Fitting an antibody to the ENTH domain of a clathrin assembly protein

A surface that mixes oily side chains with charged ones poses two problems at once. A binder has to cover the nonpolar parts closely, and it has to replace the hydrogen bonds to water that any buried polar group gives up. The site studied here, on the ENTH domain of human phosphatidylinositol-binding clathrin assembly protein, was such a surface, built from several helices and an adjoining loop.

Target sequence: QHSVTGSAVSKTVCKATTHEIMGPKKKHLDYLIQCTNEMNVNIPQLADSLFERTTNSSWVVVFKSLITTHHLMVYGNERFIQYLASRNTLFNLSNFLDKSGLQGYDMSTFIRRYSRYLNEKAVSYRQVAFDF

Starting antibody Fv: VH: QITLKESGPTLVKPTQTLTLTCTVSGFSLTDYGVNWIRQPPGKALEWLGVILGGGRTNYNAAFMSRLTITKDNSKNQVVLTMNNMDPVDTATYYCARLAMEPPSIYFDYWGQGTLVTVSS VL: DIQMTQSPSSLSASVGDRVTITCKASQDYYGFFAWYQQKPGKAPKLLIYDTSKRYTGVPDRFSGSGYGTDFTFTISSLQPEDIATYFCQQLTPFSSTFGQGTKLEIK

Every structure and binding outcome described here came from a model that predicts structures, and none was measured. Numbering runs sequentially along each chain, without an antibody numbering scheme. Antibody residues are marked heavy or light, and all others belong to the target. Each mutant was made from and compared with the template, the best design up to that point.

The first mutant combined heavy Gly55 to Arg, heavy Pro102 to Phe and light Tyr29 to Glu. The glycine had grazed target Asp106, the proline had nestled against Phe110, Arg113 and Tyr114, and the tyrosine had hydrogen-bonded to Glu20 while lying against it, Met22 and Lys25. This mutant ranked far worse, and the template stayed. The model could not place it reliably, so there were no new contacts to read. Phenylalanine may have overfilled the proline's space, or glutamate may have been repelled by target Glu20, but no single mutation could be blamed.

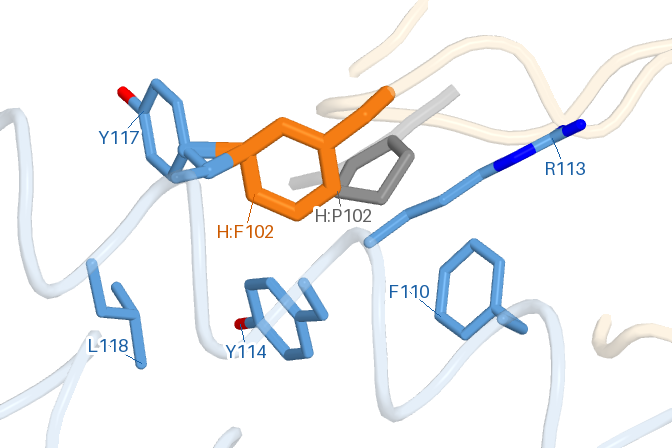
Heavy Pro102 to Phe near target Phe110, Arg113 and Tyr114, with the old side chain gray, the new one orange and target residues blue. The close-ups each come from a single predicted structure, whose polar contacts are dashed; the text counts only contacts that most of the models share.

Heavy Gly54 to Arg altered a CDR-H2 residue whose backbone hydrogen-bonded to target Asp106. The mutation was predicted to destabilize the complex and was not kept. Arginine preserved the backbone bond and reached target Leu102, Tyr105 and Asp106. However, heavy Leu52 drew away from Asp106, heavy Arg56 stopped resting on Leu102, and light Tyr29 lost its bond to Glu20. The added contacts may have come at the expense of existing ones.

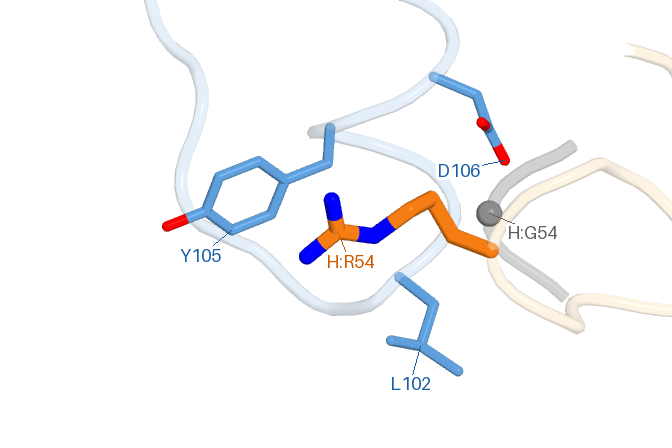
Heavy Gly54 to Arg beside target Leu102, Tyr105 and Asp106.

In CDR-H3, heavy Met100 to Trp replaced a residue that leaned on target Phe110 and bonded to Arg113 through its backbone. The mutant was expected to be a weaker binder and was set aside. Tryptophan kept both interactions, but heavy Pro102 traded target Phe110 for Tyr117, and the light chain lost contacts with Tyr75 and Phe63. The rigid double ring probably displaced neighbors that flexible methionine had accommodated.

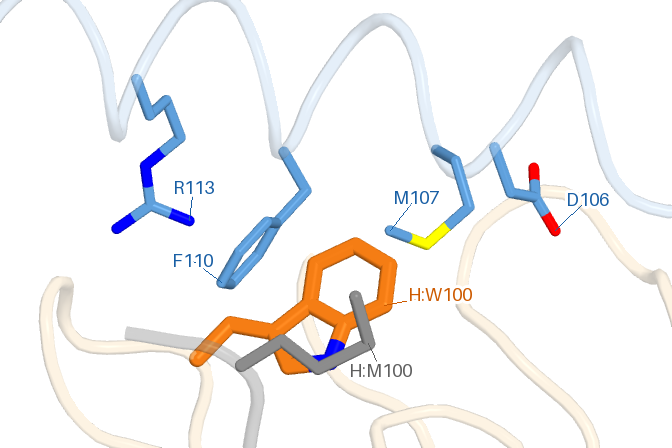
Heavy Met100 to Trp with target Asp106, Met107, Phe110 and Arg113.

Heavy Met100 to Ile was then paired with heavy Glu101 to Gln. Alongside the methionine's contacts with target Phe110 and Arg113, the glutamate had formed a salt bridge to Arg113. By the model, this mutant was far less likely to bind, and it was dropped. Isoleucine still met Phe110, but the backbone bond was gone and glutamine found no lasting partner. Losing both polar links to Arg113 was a plausible cause, though the two mutations could not be weighed separately.

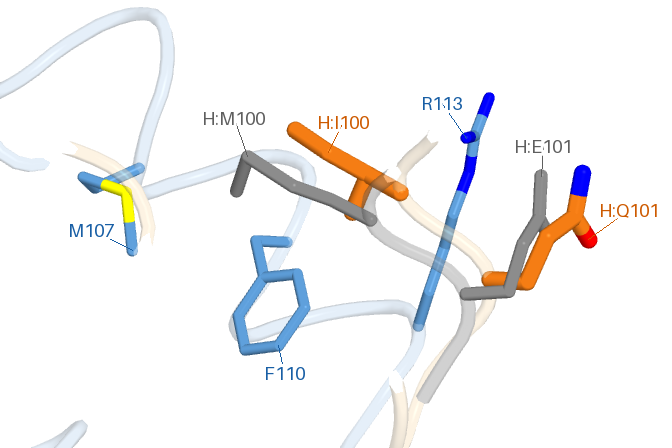
Heavy Met100 to Ile and Glu101 to Gln with target Met107, Phe110 and Arg113.

Another mutant carried heavy Leu52 to Asn, heavy Ser104 to Leu and light Tyr29 to Phe. The leucine had rested on target Asp106, the serine had skimmed Phe110, and the tyrosine had engaged Glu20, Met22 and Lys25. Together the mutations were predicted to be very harmful, so none was retained. Asparagine touched Gln103 and Asp106, the new leucine held on to nothing, and phenylalanine, lacking a hydroxyl, kept only Met22 and Lys25. The backbone bonds from heavy Gly54 and Met100 also vanished, suggesting that the damage was spread across several loops.

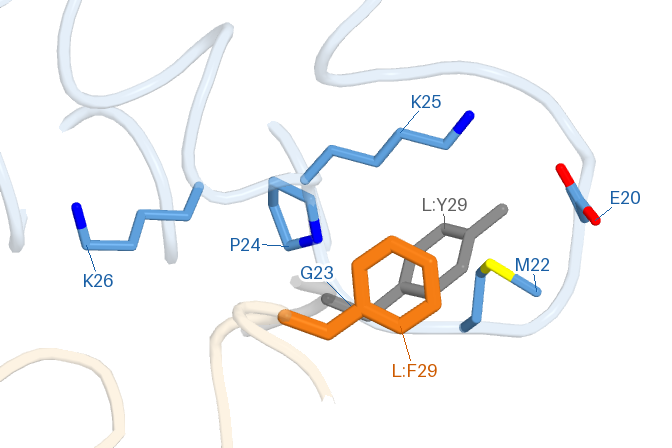
Light Tyr29 to Phe beside target Glu20, Met22 and Lys25.

Heavy Met100 to Asp put a short, charged side chain where methionine had met target Phe110 and Arg113. It was predicted to destabilize the complex greatly and was discarded. No trustworthy bound arrangement emerged. A nearby arginine can make an acid look attractive, but the bond to Arg113 had come from the backbone. The side chain had faced an aromatic ring, where burying a charge was probably costly.

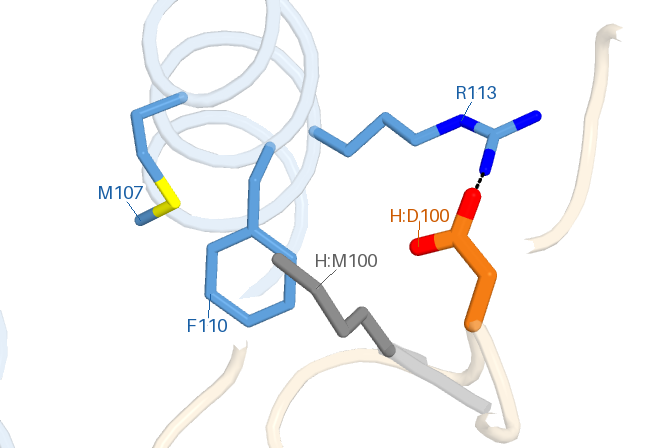
Heavy Met100 to Asp with target Met107, Phe110 and Arg113.

Heavy Gly53 to Thr added a side chain at a position that had only brushed target Asp106. The mutant ranked slightly worse, leaving the template in place. Threonine pressed against Asp106 and hydrogen-bonded with it, while heavy Leu52 shifted from Asp106 to Trp59 and Met107, and heavy Ile105 left Phe110. That rearrangement may have cost a little more than the new bonds returned.

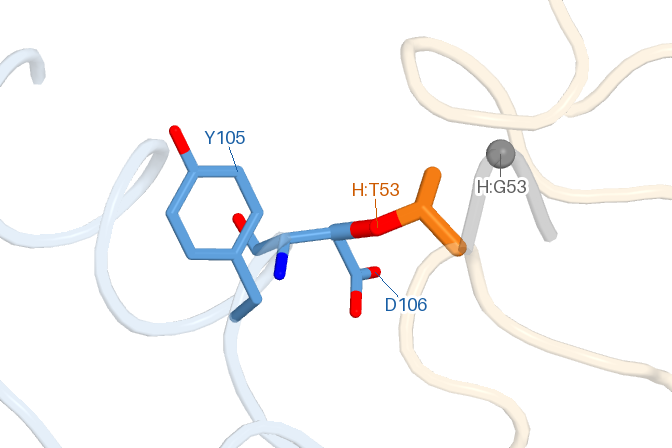
Heavy Gly53 to Thr beside target Tyr105 and Asp106.

Heavy Gly54 to Asp came with heavy Arg56 to Tyr. The glycine's backbone had bonded to target Asp106, while the arginine had lain along Leu102 and Gln103 and bonded to the Leu102 backbone. The pair ranked about level with the template and was not adopted. Aspartate touched Leu102 and Gln103 and bonded to the Asp106 backbone, but it also brought two negative charges together. Tyrosine kept only Gln103. Gains and losses may have roughly cancelled.

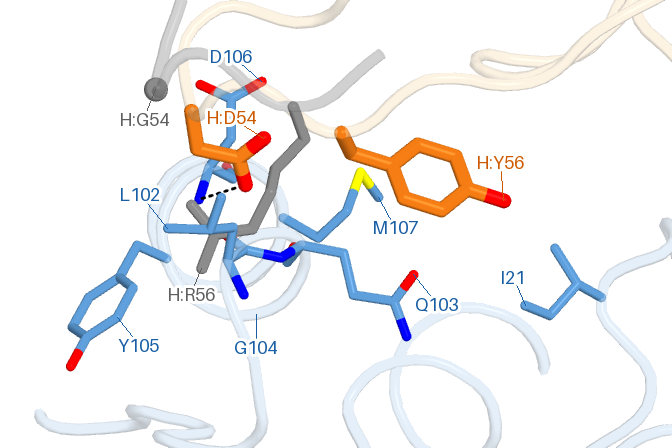
Heavy Gly54 to Asp and Arg56 to Tyr with target Leu102, Gln103 and Asp106.

Heavy Ser104 to Val changed a CDR-H3 residue at the fringe of target Phe110. It was predicted to be harmless but no help, and the serine stayed. Valine made the same glancing contact, so its extra nonpolar surface probably had little to cover.

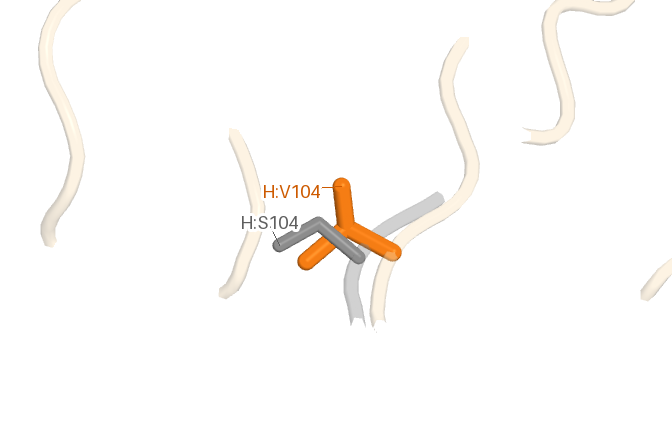
Heavy Ser104 to Val, with no target residue close enough to be drawn.

Heavy Gly54 to Arg returned, now with light Phe32 to Tyr. The glycine had made its backbone bond to target Asp106, and the phenylalanine had just reached Phe63. This mutant was expected to be a slightly stronger binder and became the template. Arginine kept the bond and lay against Tyr105 and Asp106, while tyrosine grazed Phe63 and Phe110. Since the arginine alone had ranked worse, the tyrosine appeared to make the difference, at least in its company. The contacts did not explain why, and some light chain packing was even lost.

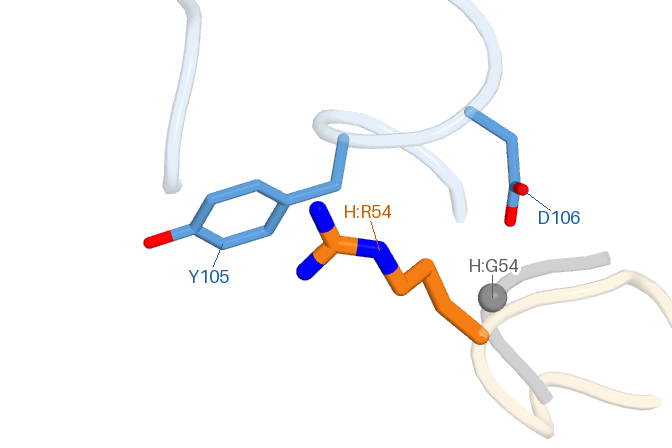
Heavy Gly54 to Arg beside target Tyr105 and Asp106.

Heavy Pro103 to Trp was combined with light Tyr29 to Trp. The proline had sat among target His70, Tyr114 and Tyr117, and in this template the tyrosine rested on Met22 and Lys25. The model judged the mutant far less likely to bind, and it went no further. Its position on the target was uncertain. A space suited to proline may have had no room for tryptophan, although either mutation could have been responsible.

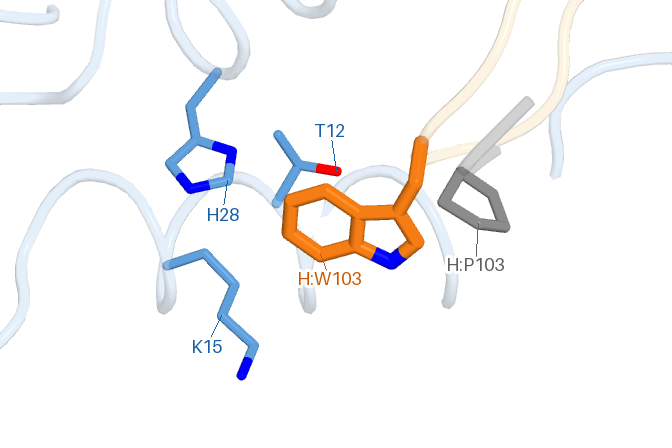
Heavy Pro103 to Trp, with the old binder laid onto the new pose, near target Thr12, Lys15 and His28.

Heavy Arg56 to Gly removed a side chain that had touched target Leu102 and bonded to its backbone. The mutation was predicted to stabilize the complex and joined the template. The glycine's own backbone now bonded to Asp106, that of heavy Thr57 bonded to Gln103, and light Pro93 regained Phe63. Glycine's small size and conformational freedom probably let CDR-H2 settle closer around Asp106, whose carboxylate was a natural partner for backbone NH groups.

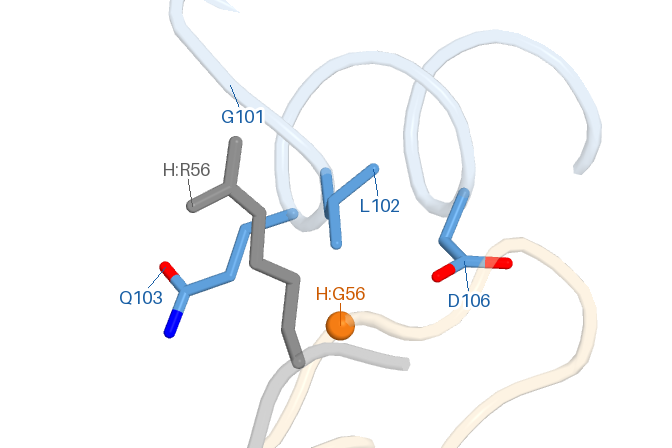
Heavy Arg56 to Gly with target Gly101, Leu102, Gln103 and Asp106.

In CDR-L3, light Phe94 to Leu was paired with light Ser95 to Phe. The old phenylalanine had contacted target Trp59, Gln103 and Met107, while the serine had no consistent partner. Predicted binding hardly changed, and the template stood. Leucine reached the same residues, suggesting that an aromatic ring was not essential there. The new phenylalanine met Met22 and light Tyr29 recovered its bond to Glu20, gains perhaps offset by heavy Met100 leaving Met107 and light Tyr30 leaving Gly23.

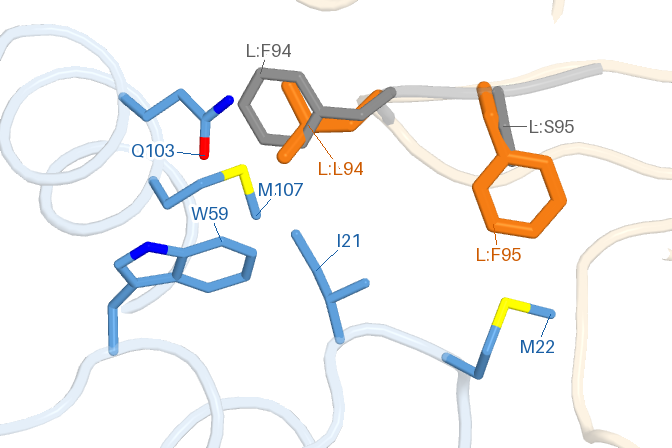
Light Phe94 to Leu and Ser95 to Phe with target Met22, Trp59, Gln103 and Met107.

The same pair, light Phe94 to Leu and Ser95 to Phe, was next joined by heavy Ile105 to Val, which shortened a side chain lying against target Phe110. This mutant ranked slightly better, and all three mutations entered the template. Valine still met Phe110 and leucine kept Trp59, Gln103 and Met107, but light Phe95 made no persistent contact. Light Tyr29 again bonded to Glu20, and light Pro93 now reached Phe110. Only the valine distinguished this mutant from the previous one, so trimming a carbon may have let the two chains fit better around Phe110.

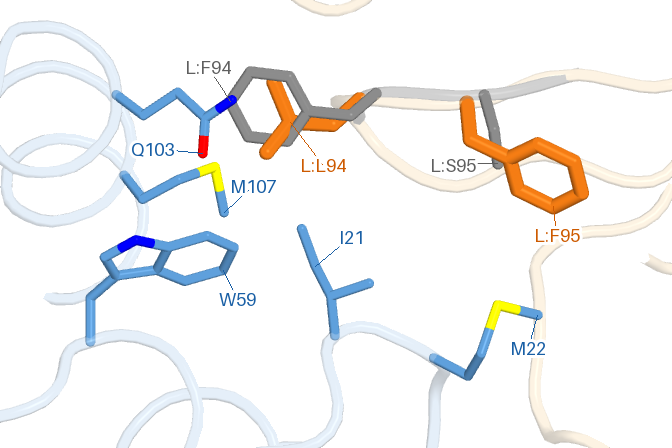
Light Phe94 to Leu and Ser95 to Phe near target Ile21, Met22, Trp59, Gln103 and Met107.

Heavy Ala99 to Glu, light Phe33 to Leu and light Lys53 to Thr all changed residues with no regular contact with the target. The combination was predicted to be neutral and was not carried forward. None of the replacements engaged the target either, which may explain the indifference. Elsewhere, light Gly68 gained a backbone bond to Lys26, while some packing against Lys26 and Phe110 slipped.

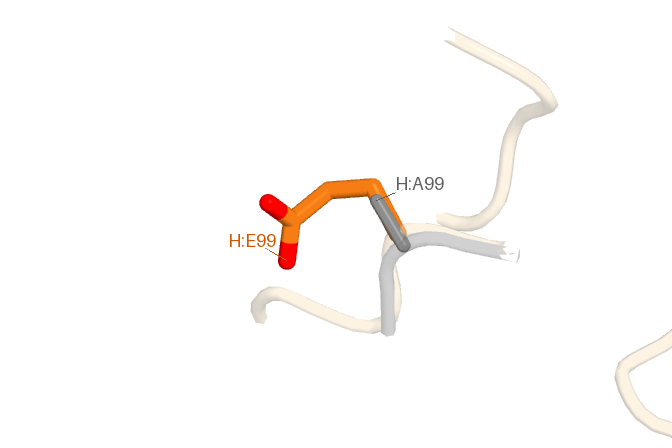
Heavy Ala99 to Glu, with no target residue near enough to show.

Heavy Ala99 to Glu and light Phe33 to Leu, both at positions without a steady target partner, were also tried as a pair. The mutant was about as likely to bind as the template, by the model, and did not replace it. Both new residues stayed clear of the target. Light Phe95 picked up Met22 and heavy Val105 lost Phe110, apparently an even exchange.

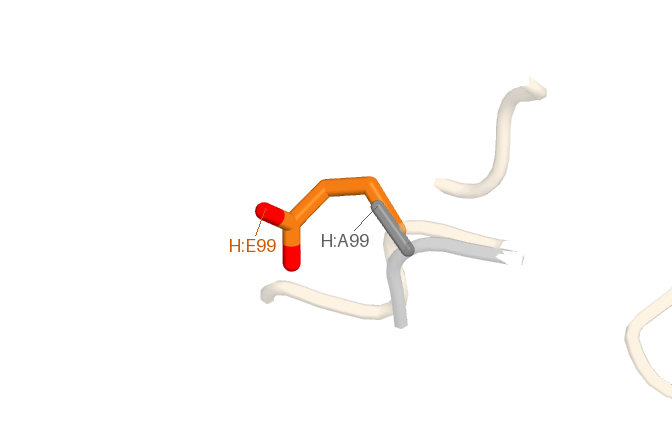
Heavy Ala99 to Glu, with no target residue within drawing range.

The best design overall therefore carried heavy Gly54 to Arg, Arg56 to Gly and Ile105 to Val, together with light Phe32 to Tyr, Phe94 to Leu and Ser95 to Phe. It ranked far better than the start, and its interface was predicted with confidence.

Final sequence: VH: QITLKESGPTLVKPTQTLTLTCTVSGFSLTDYGVNWIRQPPGKALEWLGVILGRGGTNYNAAFMSRLTITKDNSKNQVVLTMNNMDPVDTATYYCARLAMEPPSVYFDYWGQGTLVTVSS VL: DIQMTQSPSSLSASVGDRVTITCKASQDYYGYFAWYQQKPGKAPKLLIYDTSKRYTGVPDRFSGSGYGTDFTFTISSLQPEDIATYFCQQLTPLFSTFGQGTKLEIK

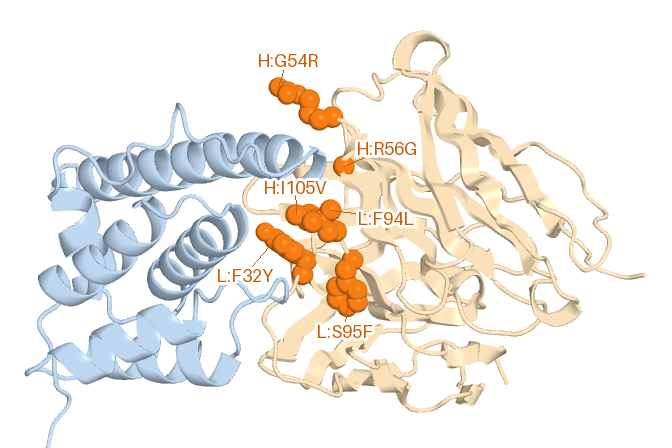
The whole final complex, with the target pale blue, the binder pale orange and the side chains that differ from the start as orange spheres.

Against target Phe110, Arg113, Tyr114 and Tyr117, the predictions favored a compact, mostly nonpolar CDR-H3. That meant flexible methionine at heavy 100, a salt-bridging glutamate at heavy 101, prolines at heavy 102 and 103, and a modest aliphatic residue at heavy 105. Around target Asp106 they favored backbone hydrogen bonds from a glycine-rich CDR-H2, with glycine at heavy 56 the clearest single gain once heavy Arg54 and light Tyr32 were present.

On the light chain, the favored designs held the target's loop and neighboring helices with light Asp28, Tyr29, Tyr30 and the framework residue Tyr67, although only Tyr29 of these was varied. Light Pro93 and either phenylalanine or leucine at light 94 covered the nonpolar patch around target Trp59, Phe63 and Met107.

The predictions argued against an acid or a bulky ring at heavy 100. They also disfavored large aromatics in place of the CDR-H3 prolines, loss of the heavy Glu101 charge and replacement of light Tyr29, though that evidence came only from combined mutations. Throughout, a new contact was worth having only if it outweighed what the surrounding residues gave up.